Scientist: The surface our nanobody covers is a stretch of beta sheet with flanking helices and loops, on the ribonuclease P protein component from Desulfobacterales.

The target sequence is: MMHPGGERIQKRDKLLKRSKFLYLARYGHSVHNRYFVVAYCSNRFGRPRLGVTVTRKIGGAVVRNRLKRIVREYFRRHRHQIGESRDINVIAKKAAANVSTGQAFAALEYLFGKIREHTD

The starting binder is: EVQLVESGGGLVQAGGSLRLSCAASGFTIDDSFMYWYRQAPGKEREWVAAIFLDDIIDYADSVKGRFTISRDNSKNTVYLQMNSLKPEDTAVYYCNVKDFSGSPYARNYWGQGTQVTVSS

Co-folded model of the target and the binder:
């Protein structure tokens, strides 16, 4: 798949630990809309890091992998706009099961805009 | 209009079991993060368990292996099954929710609590 914008998502750009996801869900800030909940907090790494959570209640593996790809592509294209030093977990809601790429990008743009407005 | 009502507390001998319920009204728990906290007299409120979406559950170390959080979306209710109870589990137990059904920011609601007393 050809993508003219953005850098590849690297391992250092990913939230790899379940404990950090759970910390975000418990202690972090949250914003949401119809399709997603985004949980976030400050980090010490000088760059945003992304986690993506899509549970089995959303759909089968094809649906879940499609949603993960959409969210990761949005992050890759727009990471410079998210703000420095944030850990972010994007959690798909049930309504996202059949979301179009365009609708998903619009929903993510709105939510990440809210994150940019919020200062710790 | 949002209400959380805890029930199922009581007096029980050490080693016994209780099942707490938290009935929610004014929103559906499908897209909510649900938590149990407890507070013993003279102590700070402490986190006990959390359930986020059907697949994501976490426990405080002090209760892991003894307590089980679950939910029944058809009854709009979250449960805490407490087994192998100890006197140090004596506390008022509170249900807490982050509700993602309204505005773009989560709303945080607390129940009134239910007393659990474990005698030795």

How does it sit there?

Colleague: Numbering each chain sequentially, without an antibody scheme, the binder's CDR1 lies over target Ala25 and Ile91, CDR2 spans target Phe21 and Thr55, and CDR3 follows the strand carrying target His32. These structures and every effect on binding come from computer prediction, not measurement. Each variant is compared with its parent, the best design so far.

Scientist: Take I56P: keep or toss, binding-wise?

Colleague: Toss; predicted binding worsens. Binder Ile56 rests against target Phe21 and Thr55, whereas proline finds no lasting contact. Its ring folds back onto the backbone and probably lacks the reach.

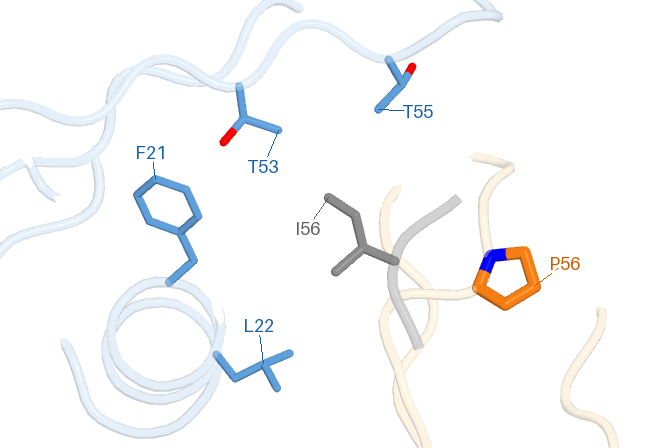
I56P with target Phe21, Leu22 and Thr55, showing the old side chain in gray, the new in orange and target residues in blue. In every panel, a dashed line is a polar contact in that particular model; the text counts only contacts that most of the models share.

Scientist: Which better describes S103R: a stronger binder than the parent, or a weaker one?

Colleague: A weaker one, as modelled. Binder Ser103 hydrogen-bonds through its backbone to target His32. The arginine variant cannot be placed reliably, so its contacts offer no explanation.

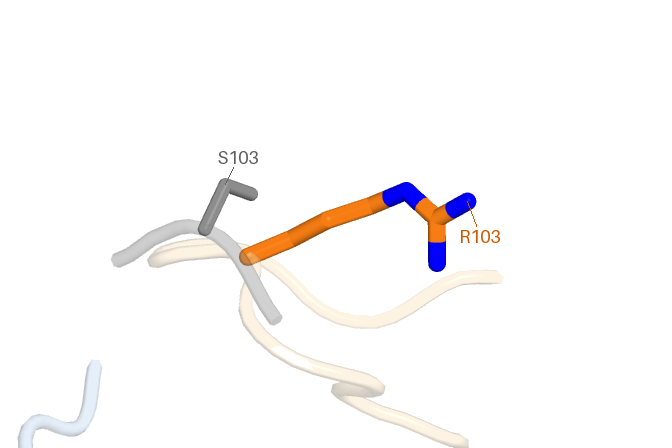
The binder's S103R replacement in close-up.

Scientist: Does S101Y weaken or strengthen binding?

Colleague: It is predicted to weaken it. Binder Ser101 grazes target His32, and tyrosine has no stable partner. Elsewhere, binder Phe52 trades target Leu22 and Ala25 for Val37, and binder Ile57 loses its backbone hydrogen bond to target Arg18. The added bulk may disturb how the other loops sit.

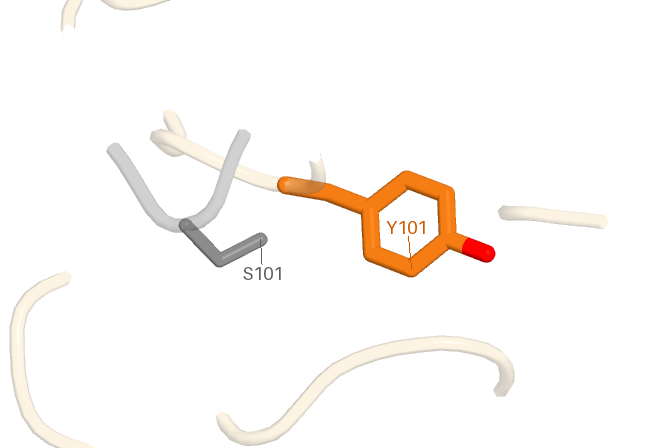
S101Y, with the parent superimposed on the variant's pose.

Scientist: F33Y with S103Q: keep or toss?

Colleague: Toss; computed binding is far worse. In the parent, Phe33 lies against target Ala25 and Ile91, a nonpolar patch suited to its ring, and binder Ser103 bonds to target His32. The variant has no dependable placement, and neither replacement can be blamed alone.

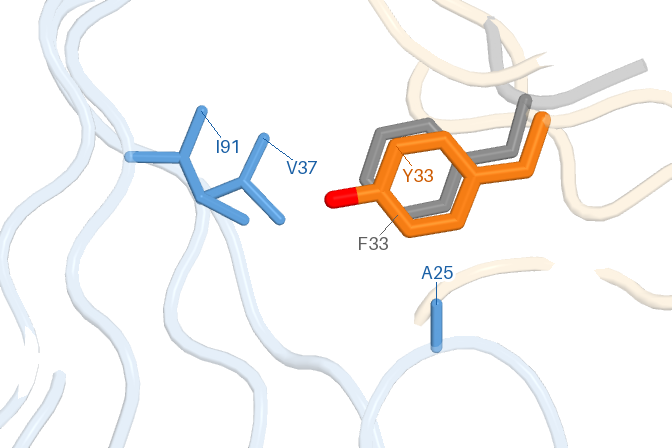
F33Y with target Ala25, Val37 and Ile91.

Scientist: Is the K98L variant a stronger binder or a weaker one?

Colleague: A much weaker one, by prediction. Binder Lys98 hydrogen-bonds to the backbone of target Ala25, which leucine's side chain cannot do. Losing that anchor is a plausible cause, though the variant's position is uncertain.

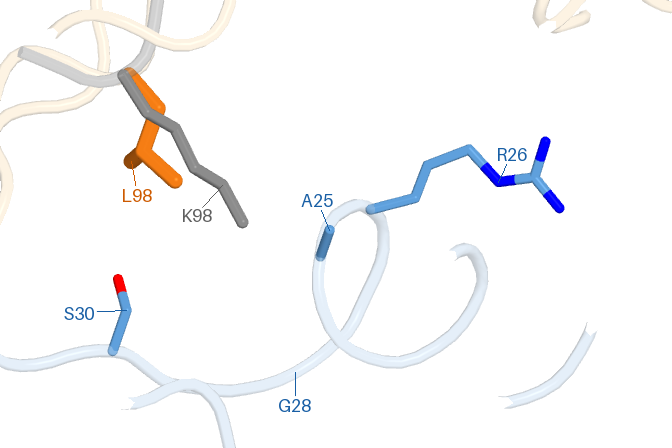
K98L with target Ala25, Arg26, Gly28 and Ser30.

Scientist: Does F52L weaken or strengthen binding?

Colleague: Neither; predicted binding is about steady, and the parent stays. Binder Phe52 presses on target Leu22 and Ala25, while leucine only brushes those and Phe21. Looser nonpolar contact seems tolerable here.

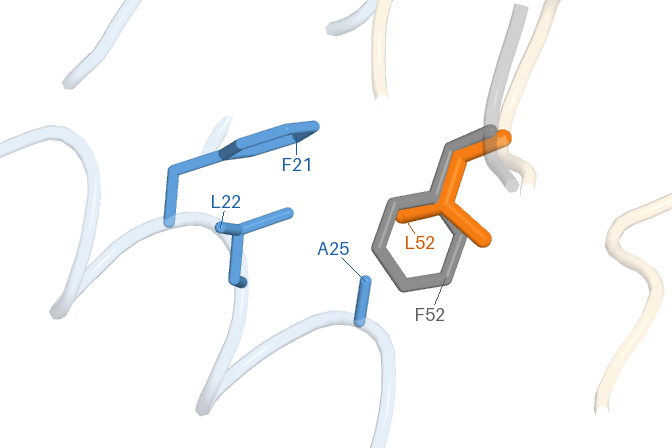
F52L with target Phe21, Leu22 and Ala25.

Scientist: What about P104G: keep or toss?

Colleague: Keep; predicted binding improves, making this the parent. Binder Gly104 retains proline's backbone pairing with target His32, and its backbone now hydrogen-bonds to target Tyr110, where proline simply rested. Glycine's flexibility and free backbone NH may let the loop fit better. Other contacts adjust too: binder Asp54 gains a hydrogen bond to target Thr55, and binder Ser103 gives up its bond to target His32 while meeting Asn33.

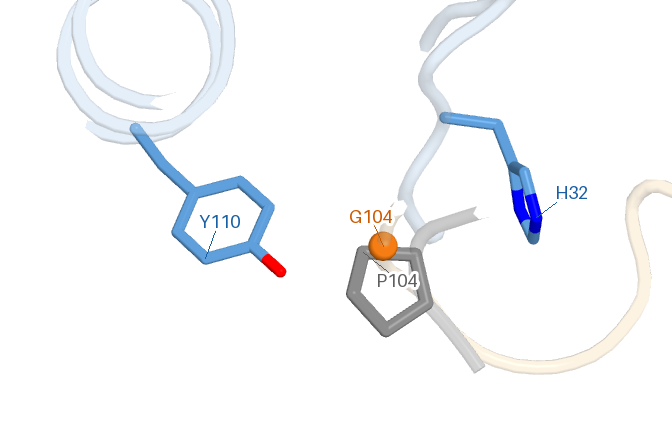
P104G with target His32 and Tyr110.

Scientist: Is F100Y stronger or weaker than this parent?

Colleague: Weaker, in the prediction. Binder Phe100 nestles among target Ser30, His32 and Val37. Tyrosine preserves that and adds a hydrogen bond to Ser30, but binder Asp54 loses target Thr55, and a bond from binder Lys98 moves from the backbone of target Gly28 to that of Arg26. Accommodating the hydroxyl may cost more than it returns.

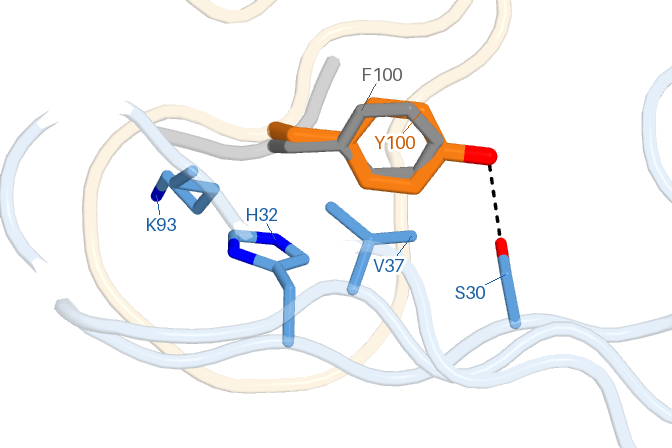
F100Y with target Ser30, His32, Val37 and Lys93.

Scientist: Do F33V, Y35F and G104Y together weaken or strengthen binding?

Colleague: They greatly weaken modelled binding, leaving no trustworthy arrangement to inspect. The replacements shrink the side chain lying on target Ala25, remove the hydroxyl bonded to that residue's backbone, and add bulk beside target His32 and Tyr110. Any of these could contribute.

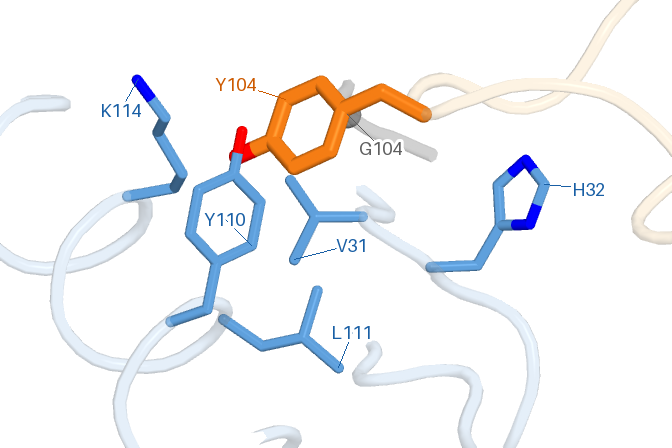
G104Y with target Val31, His32, Tyr110 and Lys114.

Scientist: F52W, D58M and F100K: keep or toss?

Colleague: Toss; expected binding falls sharply. Binder Trp52 leaves target Leu22 and reaches Leu24, Ala39 and Ile91, while binder Met58 touches target Ala25 as well as Leu22. But binder Lys100 holds only a backbone bond to target His32, without the ring's packing. That loss may outweigh the gains, although the effects are not separated.

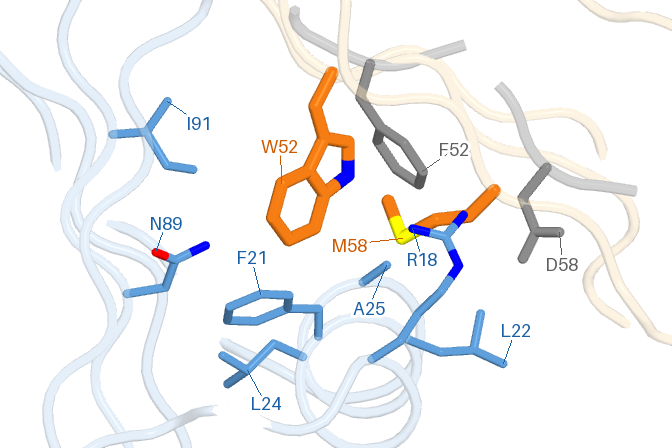
F52W and D58M with target residues including Leu22, Leu24, Ala25 and Ile91.

Scientist: Which describes I56V, F100W and Y105F combined: a stronger binder or a weaker one?

Colleague: A far weaker one, as computed. Binder Val56 loses isoleucine's hold on target Phe21. Binder Trp100 gains a hydrogen bond to target Ser30 but drops the backbone bond to Lys93. Binder Phe105, lacking a hydroxyl, loses the bond to target Lys114's backbone, along with contact to His118. The damage could be shared.

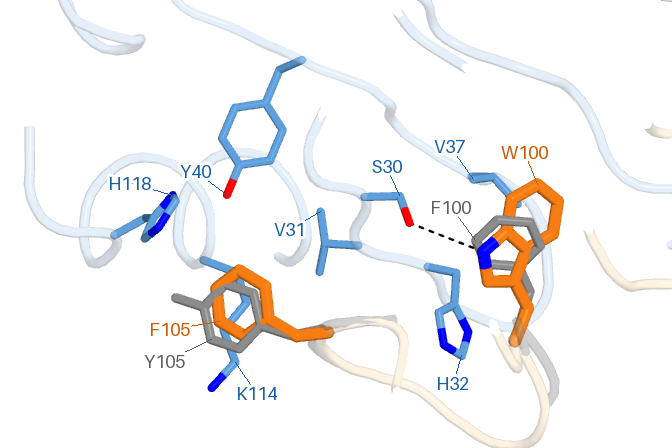
Y105F and F100W with target Ser30, Val31, His32, Val37, Lys114 and His118.

Scientist: Does G104D weaken or strengthen binding?

Colleague: It weakens predicted binding a great deal. Aspartate makes a hydrogen bond to target Tyr110 and a salt bridge to Lys114, but the backbone pairing with target His32 disappears, and binder Tyr105 lets go of Lys114. The new charge pair apparently cannot make up for the loop's lost fit.

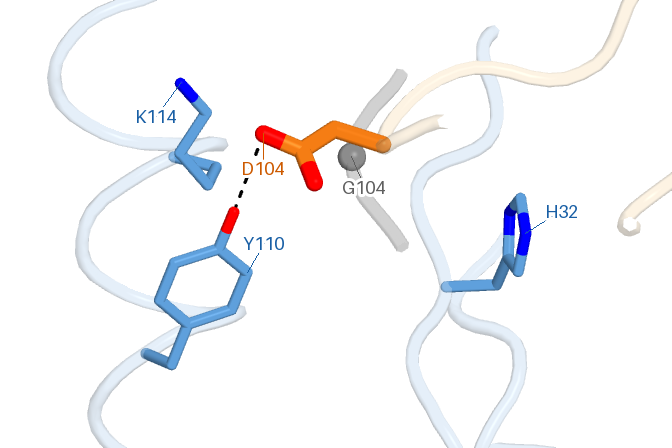
G104D with target His32, Tyr110 and Lys114.

Scientist: S103L plus A106Y: keep or toss?

Colleague: Toss; binding is predicted to be much worse. The parent's Ser103 sits against target Asn33 and Tyr110, and its Ala106 pairs backbones with target Ser30. Larger side chains might crowd this close approach, but the variant's placement is too doubtful to tell.

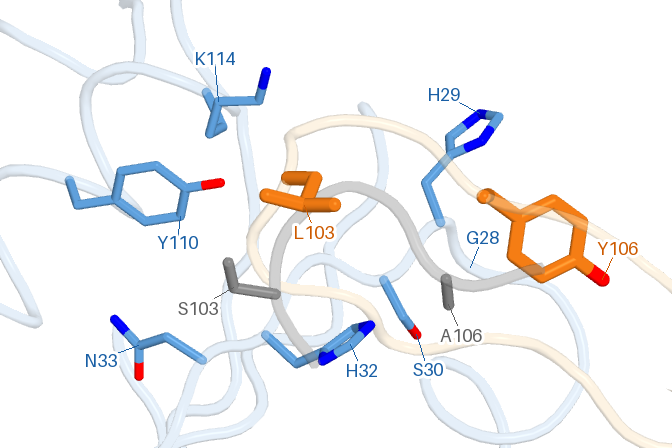
S103L and A106Y overlaid on the parent's pose, with target Ser30, His32, Asn33 and Tyr110.

Scientist: And S103L alone: stronger or weaker than the parent?

Colleague: Weaker by prediction, though less so than the pair. Leucine merely skims target His32 in place of serine's contacts with Asn33 and Tyr110, and binder Gly104 loses its bond to target Tyr110. This suggests that a small residue suits the turn, and that A106Y adds harm in the pair.

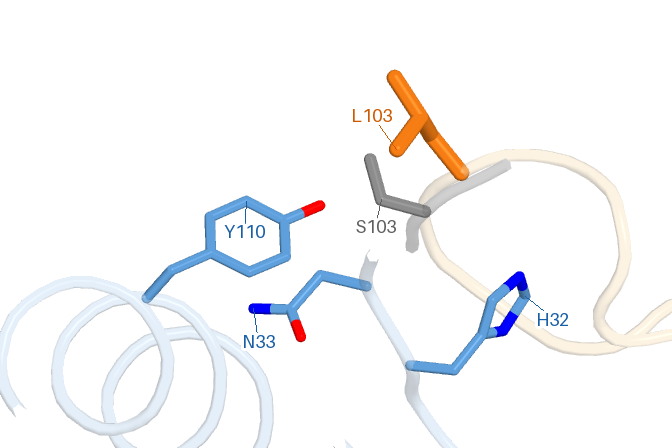
S103L with target His32, Asn33 and Tyr110.

Scientist: Do S101W and Y105M weaken or strengthen binding?

Colleague: Together they weaken computed binding severely. Binder Trp101, like serine, hardly meets the target. Binder Met105 retains target Val31 but loses tyrosine's contacts with Lys114 and His118. The whole binder shifts, and its Tyr35 loses the hydrogen bond to target Ala25, so the disturbance extends beyond CDR3.

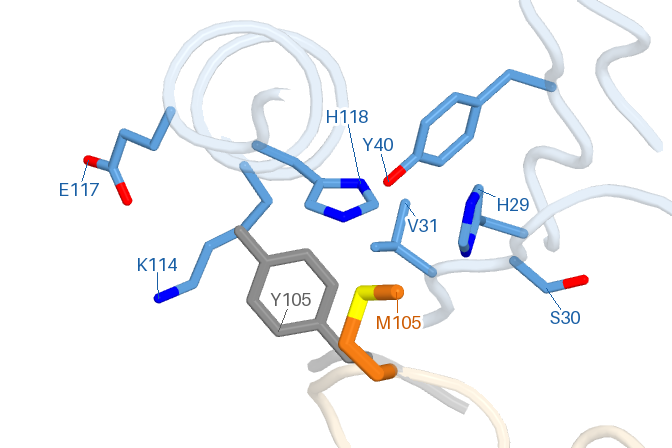
Y105M with target Val31, Tyr40, Lys114 and His118.

Scientist: G104H: keep or toss?

Colleague: Toss; modelled binding is far worse. Histidine hydrogen-bonds to target Tyr110 but, like aspartate, forfeits the backbone pairing with His32. Proline and glycine both preserve that pairing, so backbone geometry probably matters more here than side-chain bonds.

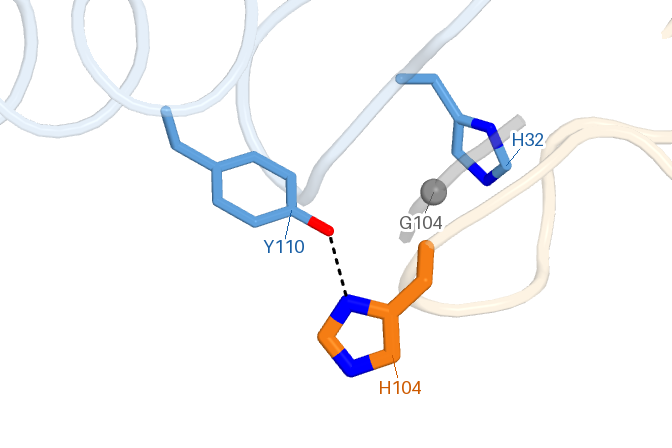
G104H with target His32 and Tyr110.

Scientist: Do D31A, I56Q and A106L make a stronger binder or a weaker one?

Colleague: A much weaker one is predicted. In the parent, these positions touch target Lys93, Phe21 and Ser30, respectively. The variant removes a charge, makes a nonpolar side chain polar and enlarges a small one. Without a credible bound structure, the cause stays open.

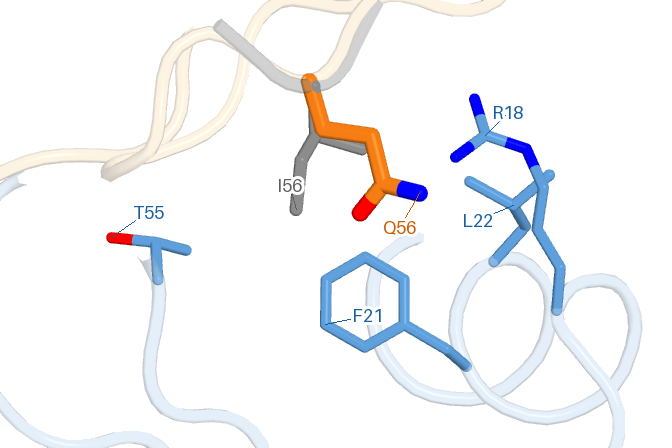
I56Q overlaid on the parent's pose, with target Arg18, Phe21, Leu22 and Thr55.

Scientist: Does F52Y with D99N weaken or strengthen binding?

Colleague: It strengthens predicted binding, and both replacements pass into the parent. Binder Tyr52 covers target Leu22 and Ala25 as phenylalanine does, and binder Asn99, like aspartate, only grazes target His32. Binder Asp31 even loosens from target Lys93. The contacts don't explain the gain, and neither replacement can take sole credit.

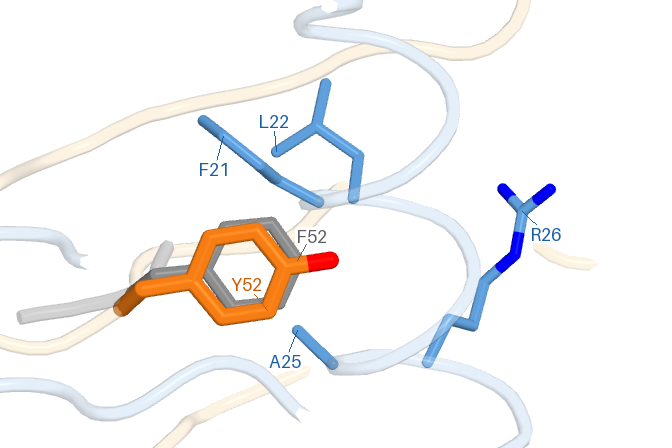
F52Y with target Phe21, Leu22, Ala25 and Arg26.

Scientist: D31E, S32D and D55E: keep or toss?

Colleague: Keep all three; computed binding improves. Binder Glu31 lies along target Lys93 and Lys94 and hydrogen-bonds to the latter's backbone, where aspartate only brushes Lys93. Binder Glu55 exchanges aspartate's salt bridge to target Lys57 for contact with Thr55 and Arg56, including a bond to Arg56's backbone. Binder position 32 has no steady partner either way. Longer reach and extra negative charge plausibly suit this basic surface, but the contributions are not isolated.

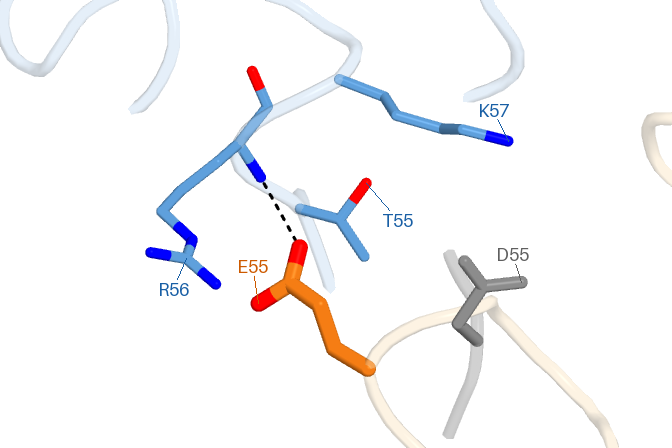
D55E with target Thr55, Arg56 and Lys57, the parent superimposed on the variant's pose.

Scientist: Which design comes out best overall?

Colleague: That variant, carrying D31E, S32D, F52Y, D55E, D99N and P104G. It is predicted to bind far better than the start, with a confidently modelled interface.

Its sequence is: EVQLVESGGGLVQAGGSLRLSCAASGFTIDEDFMYWYRQAPGKEREWVAAIYLDEIIDYADSVKGRFTISRDNSKNTVYLQMNSLKPEDTAVYYCNVKNFSGSGYARNYWGQGTQVTVSS

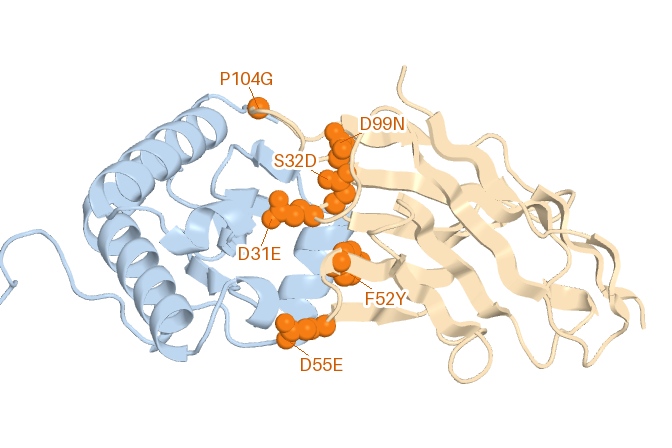
The final complex, with the target pale blue, the binder pale orange and side chains that differ from the start as orange spheres.

Scientist: So what does this target want from a binder?

Colleague: The predictions favor a CDR3 that pairs its backbone with the target strand at Ser30 and His32. On the binder, that goes with glycine at 104 and small residues at 103 and probably 106. Around them, binder Phe100 supplies a plain aromatic ring against target His32 and Val37, while binder Lys98 and Tyr105 offer side chains that hydrogen-bond to the target's backbone.

They also favor nonpolar cover for target Phe21, Leu22, Ala25 and Ile91, provided by binder Phe33, Tyr52, Leu53 and Ile56, with some latitude at 52 and binder Tyr35 bonding to the backbone nearby. Acidic binder residues at 30, 31, 54 and 55 meet the basic rim formed by target Arg56, Lys57, Lys93 and Lys94.

They disfavor proline at binder position 56, leucine at 98, and bulky replacements at 101, 103 or 104. Above all, they argue against adding a hydrogen bond or salt bridge at the expense of the backbone pairing along the strand.